Editing a nanobody against an IPT/TIG domain protein

Target, an IPT/TIG domain-containing protein from a Deltaproteobacteria bacterium: MIRAGVSAMLGIASVTLASCTDDGGPRLHAATPASSVAGGMTVLTGTRLCGESGNCATAGGAVRIGLDDAVQANITMYSDTSAEIRIPTVTPVGPTSIVLTVNEKASNTLAFEILPP

Starting nanobody, numbered sequentially along the chain: QVQLQESGGGLVMTGGSLRLSCAVSGRTVSDFSMAWFRQAPGKEREFVSGMSASGGIIYSADSVKDRFTISRDKTKNTVYLQMNSLKPEDTAVYYCAAKPDEGYGNPARPSSIDYWGQGTQVTVSS

In silico complex, binder last:
Amino acid sequence: MIRAGVSAMLGIASVTLASCTDDGGPRLHAATPASSVAGGMTVLTGTRLCGESGNCATAGGAVRIGLDDAVQANITMYSDTSAEIRIPTVTPVGPTSIVLTVNEKASNTLAFEILPP
Amino acid sequence: QVQLQESGGGLVMTGGSLRLSCAVSGRTVSDFSMAWFRQAPGKEREFVSGMSASGGIIYSADSVKDRFTISRDKTKNTVYLQMNSLKPEDTAVYYCAAKPDEGYGNPARPSSIDYWGQGTQVTVSS
């Protein structure tokens, strides 16, 4: 009779449970403002925006806006908890989403809206 | 023509202070993410402190964040680096750097910078 590993079950109830839920990737909490015209700016707040190290000088963070045909937004500066971005002038009007990627890990999708000019 | 001109470097004792200035010409300072970098002999240029184009976000390297403060004066089109509690490890050539708002990339990375000043030497003696 083969036993299921007790450490795997206890890991869920102990340290390995905690490690199973955290990939160390970034999280986006909000954009302020939550809408803007193309060419405008917004500030994203979140955690681990510069990765697990928190070192924004070495992080390769990138922000993309869009559902299917995403465009890359320009990050004008960021810290581990906030990023100011310039929205590309070519960004389509309407409801959209923002994702930040750092060290090959993507954030949650953050809802956003591109307003008509 | 965008040009950056640093000033204010020099020799200072450990624990002392200096303020570096970077005069920006050709475009308004608000068009750029502005940053200070430094390079000690034999080392790669490293990020010190930076400011977003709106001025709303400042990020500084851990080694300096409680001692160095970046600021700007839009009426003088000038960026500053106030350096307090200086240590011998802070000895380097300090460069003002500008990344235009329309440029891509992390402004804390040298490869993302479009405009550099000539540098100003800071020497901290023990």

All structures and binding outcomes here are computed, not measured.

1. Problem: In the binder's CDR3, Pro107 rests against target Thr76 and Met77, and Arg109 hydrogen-bonds to the target backbone at Thr58 and Ala59. What do p.Pro107His and p.Arg109Ser do together? Solution: Computed binding goes down sharply, leaving no reliable binding geometry. The loop may need proline's rigidity, arginine's reach or both.

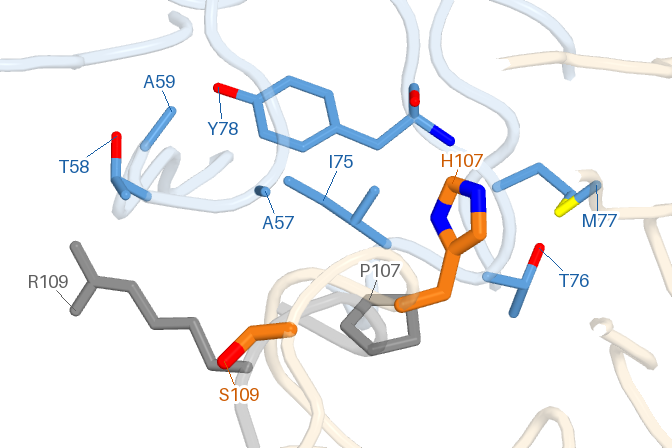
p.Pro107His and p.Arg109Ser near target Thr58, Ala59, Thr76 and Met77, with old side chains gray, new ones orange and target residues blue. Here and below, any dashes link polar atoms that lie close in one sampled model; the discussion ignores those that don't recur across predictions.

2. Problem: Ser52 in CDR2 lies against target Thr76, Met77 and Glu84, hydrogen-bonding to the last. How does p.Ser52Asp fare with p.Arg109Lys, at the residue bonded to target Thr58 and Ala59? Solution: The pair is predicted to be strongly deleterious, with no dependable placement. Aspartate may repel Glu84, and lysine may not reproduce arginine's hydrogen bonds.

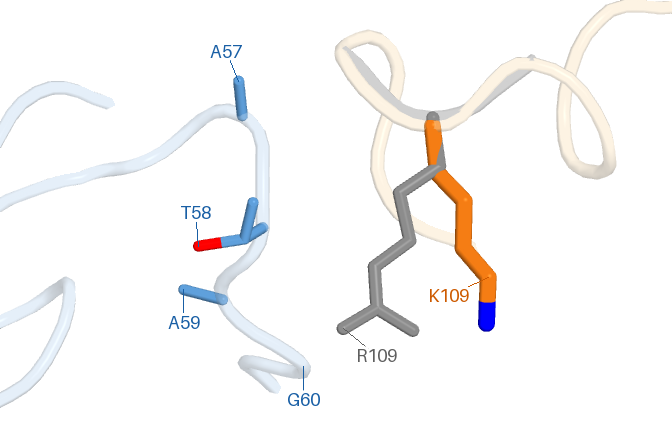
p.Arg109Lys, overlaid on the earlier pose, near target Thr58 and Ala59.

3. Problem: What happens with p.Pro107Leu alone, replacing the ring that meets target Thr76 and Met77? Solution: It is expected to reduce affinity greatly, and the binder's position becomes uncertain. Since histidine also fares badly here, proline's compact shape or backbone constraint probably matters more than hydrophobicity.

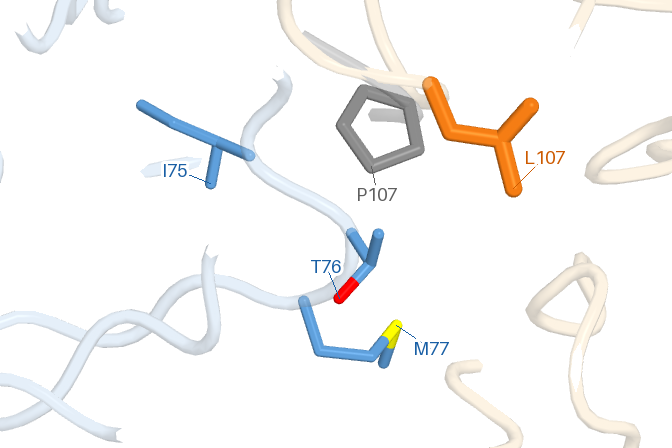
p.Pro107Leu beside target Ile75, Thr76 and Met77.

4. Problem: p.Ser52Ile and p.Arg109His replace the residues bonded to target Glu84 and to the Thr58–Ala59 backbone, respectively. What follows? Solution: The variant is predicted to diminish binding severely and cannot be placed with confidence. Isoleucine lacks serine's hydroxyl and histidine is shorter than arginine, so either could be responsible.

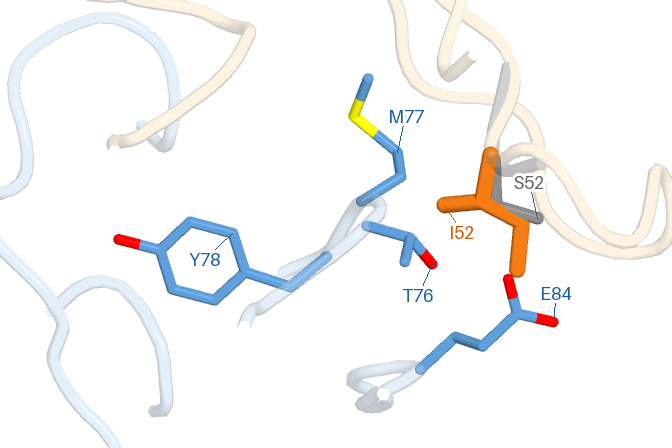
p.Ser52Ile, overlaid on the earlier pose, near target Thr76, Met77 and Glu84.

5. Problem: Tyr59 in CDR2 touches target Cys56, Met77 and Ser79 and hydrogen-bonds to the Cys56 backbone. What does p.Tyr59Trp do alongside p.Arg109Ser, at the contact with target Thr58 and Ala59? Solution: Computed binding falls steeply, and no trustworthy complex emerges. Tryptophan is bulkier and has no hydroxyl, but losing arginine might suffice.

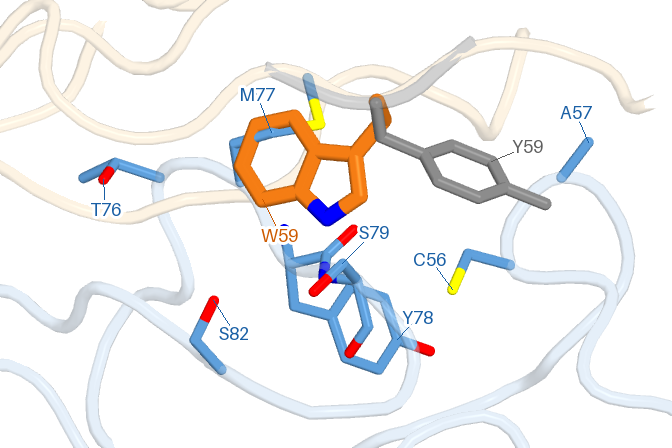
p.Tyr59Trp, overlaid on the earlier pose, near target Cys56, Met77 and Ser79.

6. Problem: Gly50 in CDR2 grazes target Met77, while Gly105 in CDR3 skims target Asn74 and Ile75. What is the effect of p.Gly50Ala with p.Gly105Val? Solution: A large reduction in affinity is expected, with the arrangement unresolved. Such faint contacts explain little, though either site may need glycine's small size or backbone freedom.

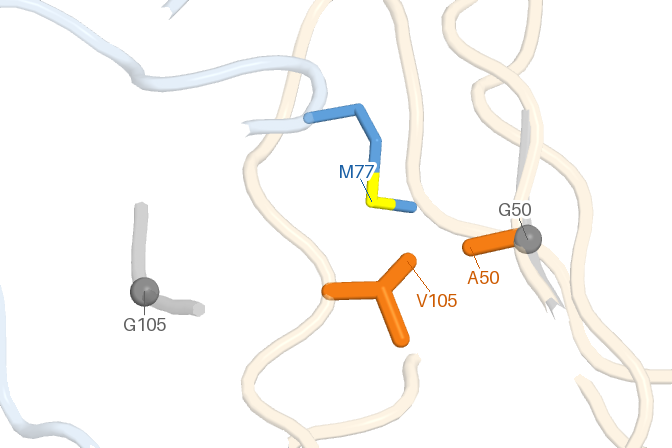
p.Gly50Ala and p.Gly105Val, overlaid on the earlier pose, with target Met77.

7. Problem: In CDR3, Gly103 makes a backbone hydrogen bond to target Asn74, which Gly105 brushes. How do p.Gly103Ala and p.Gly105Ser fare? Solution: They are predicted to be highly deleterious, yielding no credible pose. Even small side chains might disturb this turn, and Gly105 is changed in both this variant and the previous one.

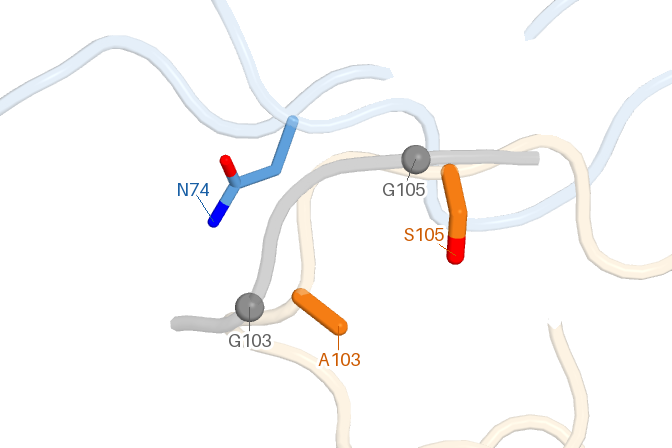
p.Gly103Ala and p.Gly105Ser near target Asn74.

8. Problem: Ser54 in CDR2 hydrogen-bonds to target Glu84 through side chain and backbone, and Glu102 in CDR3 only grazes target Asn74. What do p.Ser54Thr and p.Glu102Gln do? Solution: They are expected to enhance affinity, and the variant becomes the running best. Thr54 keeps the bonds and adds packing against Glu84, while Gln102 leans on target Arg86. Either new contact could account for the gain.

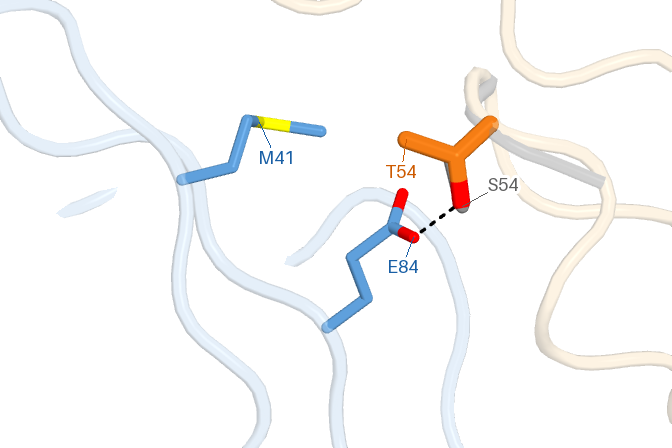
p.Ser54Thr beside target Met41 and Glu84.

9. Problem: In CDR3, Asp101 forms a salt bridge with target Arg86 and a backbone hydrogen bond to target Asn74, while Gln102 touches Arg86. What comes of p.Asp101Pro with p.Gln102Thr? Solution: Computed binding goes up, and both edits enter the running best. Pro101 meets target Met41, and Thr102 supplies a backbone bond to Asn74 while still touching Arg86. The nonpolar contact may outweigh the loss of the salt bridge and of binder Lys99's bond to Asn74.

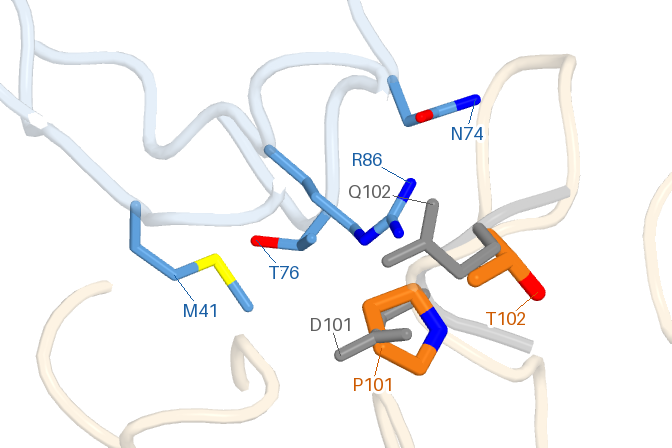
p.Asp101Pro and p.Gln102Thr among target Met41, Asn74, Thr76 and Arg86.

10. Problem: Ser52 bonds to target Glu84, and Tyr59 to the target's Cys56 backbone while also touching its Ala57, Met77 and Ser79. What about p.Ser52Gln with p.Tyr59Ile? Solution: The combination is predicted to diminish binding greatly, leaving its position in doubt. Glutamine may be too long for serine's niche, and isoleucine offers neither ring nor hydroxyl.

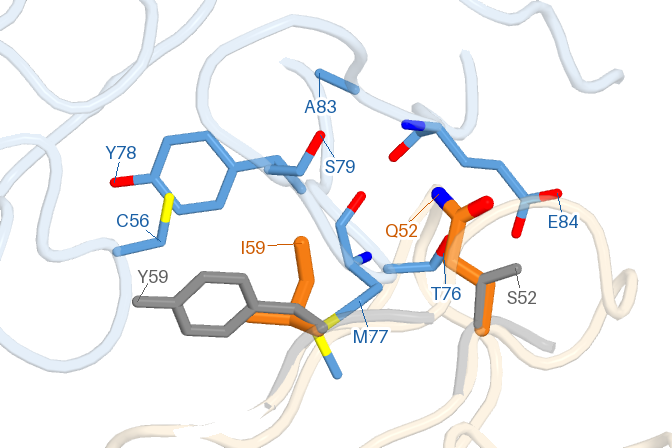
p.Ser52Gln and p.Tyr59Ile, overlaid on the earlier pose, near target Cys56, Met77 and Glu84.

11. Problem: p.Tyr59Phe alters the residue bonded to target Cys56, and p.Tyr104Met alters a CDR3 residue lightly touching target Gln72 and Asn74. What results? Solution: Computed binding drops heavily, without a reliable complex. Phenylalanine keeps the ring, so the missing hydroxyl is a plausible cause, although Met104 cannot be excluded.

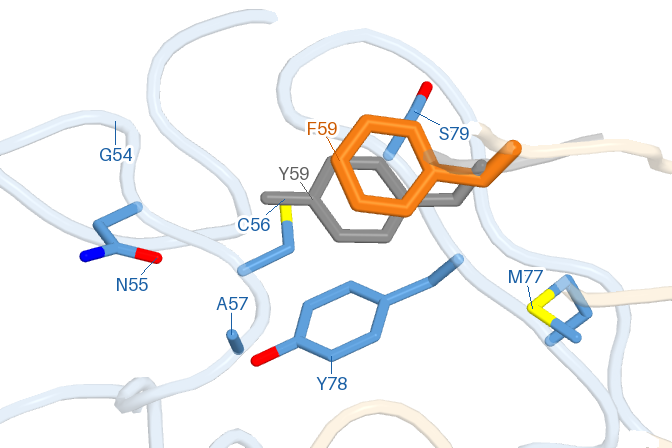
p.Tyr59Phe near target Asn55, Cys56, Met77 and Ser79.

12. Problem: Pro101 rests on target Met41. What does p.Pro101Val do by itself? Solution: It is predicted to boost binding and joins the running best. Val101 reaches target Met41, Thr76 and Arg86, and binder Ser33 and Ala53 now also sit against Thr76. The branched nonpolar side chain probably fills this patch of strands more snugly.

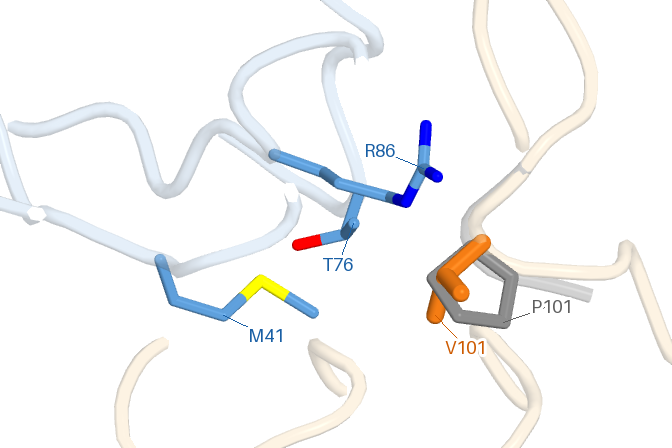
p.Pro101Val among target Met41, Thr76 and Arg86.

13. Problem: With Tyr59 bonded to target Cys56 and Gly105 just brushing target Ile75, how does p.Tyr59Phe fare with p.Gly105Leu? Solution: The pair is expected to reduce affinity drastically, and no convincing pose is found. Hydroxyl loss and crowding at the glycine are both plausible reasons.

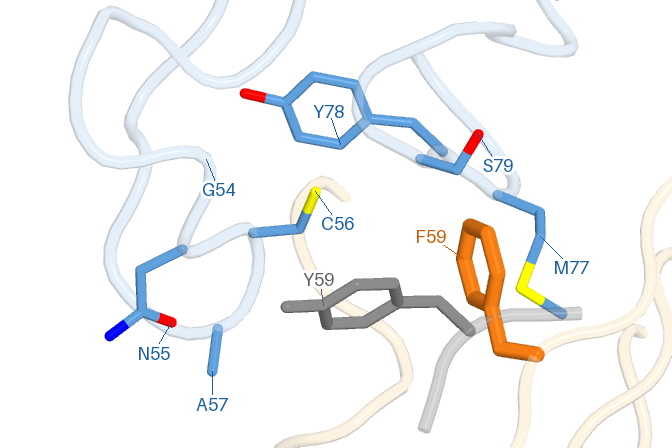
p.Tyr59Phe beside target Cys56, Ala57 and Met77.

14. Problem: Ser33 in CDR1 nestles against target Thr76 and hydrogen-bonds to its backbone, while Tyr59 spans target Cys56 and Met77. What do p.Ser33Asp and p.Tyr59Met do? Solution: They are predicted to be severely deleterious, with the placement uncertain. Aspartate may be unable to replace serine as a hydrogen-bond donor, and methionine lacks tyrosine's hydroxyl.

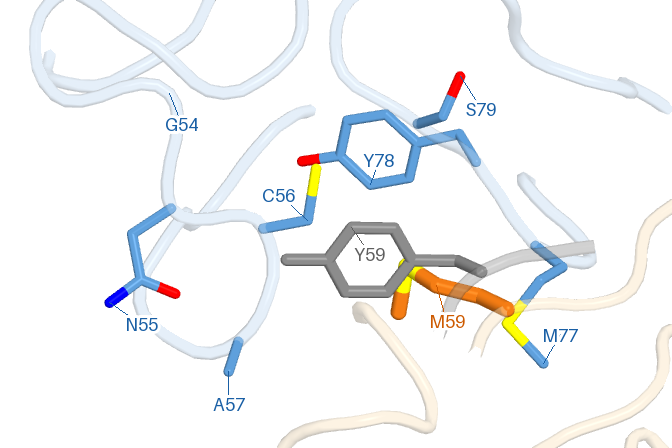
p.Tyr59Met near target Cys56, Met77 and Ser79.

15. Problem: Thr54 bonds to and presses against target Glu84, and Val101 touches target Met41, Thr76 and Arg86. What follows from p.Thr54Ser with p.Val101Asp? Solution: Computed binding goes down, so the running best stands. Ser54 keeps its hydrogen bonds, and Asp101 regains the Arg86 salt bridge and the backbone bond to target Asn74. Both lose their packing, as does binder Ser33 at Thr76, suggesting that close fit is worth more here than charge pairing.

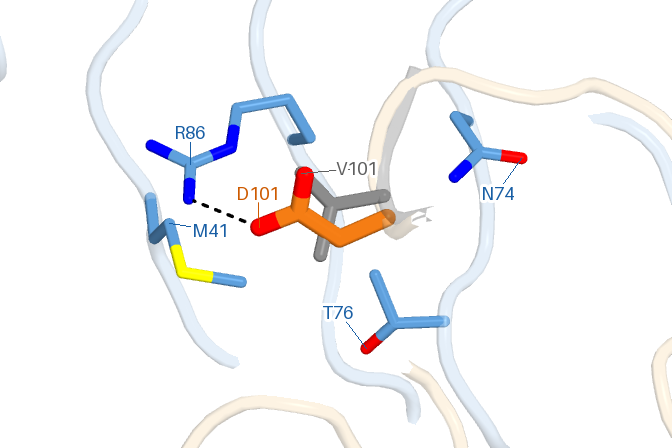
p.Val101Asp among target Met41, Asn74, Thr76 and Arg86.

16. Problem: Starting from those same Thr54 and Val101 contacts, what does p.Thr54Ser do with p.Val101Pro? Solution: The variant is predicted to diminish binding substantially. Ser54 bonds to target Glu84 without the backbone link, Pro101 only skims its target neighbours, and binder Ser33 and Ala53 lose their packing against target Thr76. This fits valine's advantage in variant 12, though Ser54 may contribute.

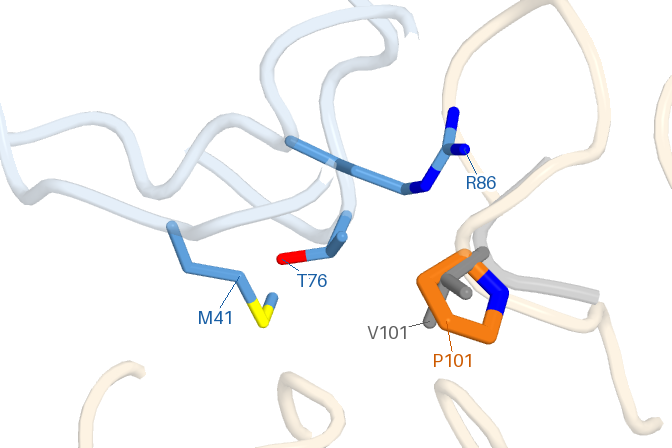
p.Val101Pro near target Met41, Thr76 and Arg86.

17. Problem: Gly103 bonds through its backbone to target Asn74, and Tyr104 lies against target Gln72. What is the effect of p.Gly103Phe with p.Tyr104His? Solution: The pair is predicted to be roughly neutral and is not kept. His104 still touches Gln72 and gains a hydrogen bond to Asn74. That may offset the lost bonds from binder positions 103 and 102 to Asn74 and from binder Lys99 to target Ile75. Tolerance of Phe103 makes Gly105 the likelier sensitive site in variant 7.

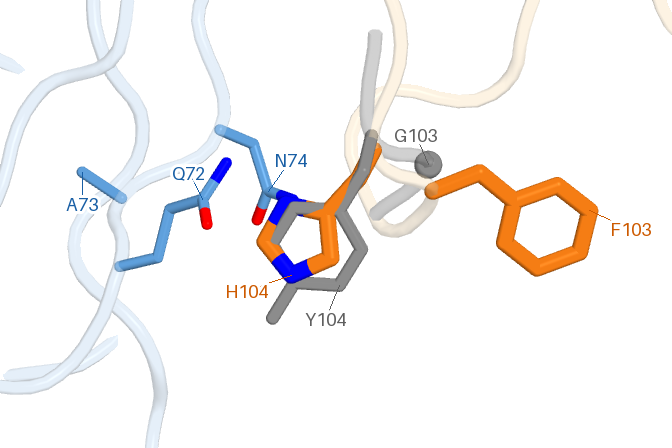
p.Gly103Phe and p.Tyr104His near target Gln72, Ala73 and Asn74.

18. Problem: Ile57 in CDR2 covers target Met77, Tyr78, Ser82, Ala83 and Glu84, while Tyr104 touches target Gln72. How do p.Ile57Val and p.Tyr104Arg fare? Solution: They are predicted to be beneficial and are carried forward. Val57 trades Ala83 for target Val43, Arg104 merely grazes target Asn74, and binder Lys99 loses its bond to target Ile75. Valine may seat better on the strands, but the contacts do not clearly explain the gain.

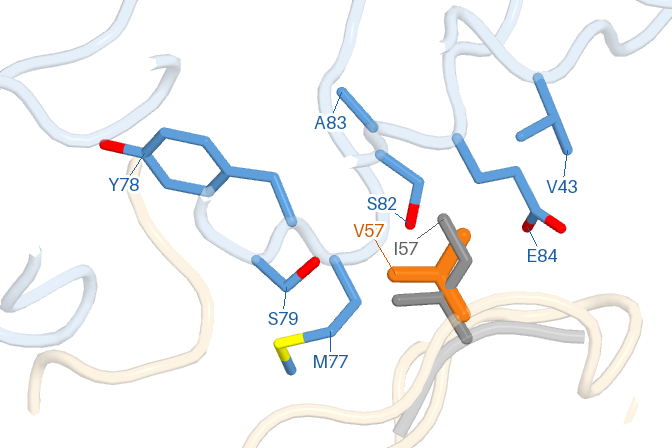
p.Ile57Val among target Val43, Met77, Tyr78, Ser82 and Glu84.

Variant 18 is the best overall, with a confidently modelled interface and much higher predicted affinity than the start. It carries p.Ser54Thr, p.Ile57Val, p.Asp101Val, p.Glu102Thr and p.Tyr104Arg.

Final sequence: QVQLQESGGGLVMTGGSLRLSCAVSGRTVSDFSMAWFRQAPGKEREFVSGMSATGGVIYSADSVKDRFTISRDKTKNTVYLQMNSLKPEDTAVYYCAAKPVTGRGNPARPSSIDYWGQGTQVTVSS

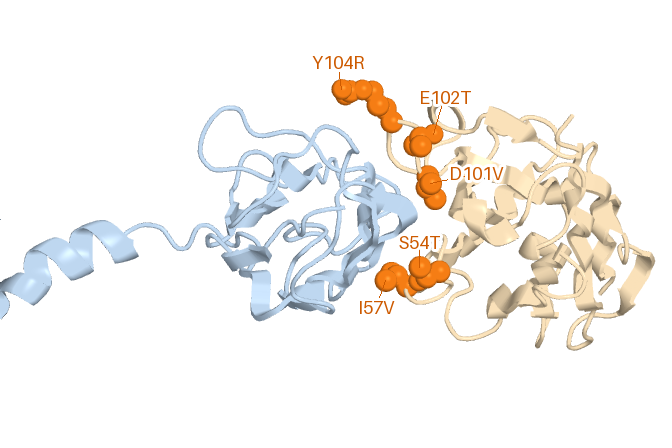
The final complex, with the target pale blue, the binder pale orange and side chains that differ from the start as orange spheres.

On the target's strands, the predictions favor compact side chains that fit closely. The clearest cases, each tested alone, are binder Val101 against target Met41, Thr76 and Arg86, and binder Pro107 against target Met77. Binder Val57 and Thr102 fit this pattern, though neither is isolated. Small hydroxyl residues suit the polar spots: binder Ser52 and Thr54 at target Glu84, and binder Ser33 at the target's Thr76 backbone.

At the target's Asn55–Ala59 loop, the predictions favor hydrogen-bond donors that reach the backbone, notably binder Tyr59 and Arg109. Binder Asn106, Ala108 and framework Phe47 also touch this loop but are untested. Positions 103 and 104 of the binder appear more permissive.

The predictions argue against replacing binder Pro107 or trading Val101's packing for a salt bridge. They also discourage enlarging binder Ser33, Gly50, Ser52 or Gly105 and replacing Tyr59 or Arg109, although that evidence comes only from paired edits.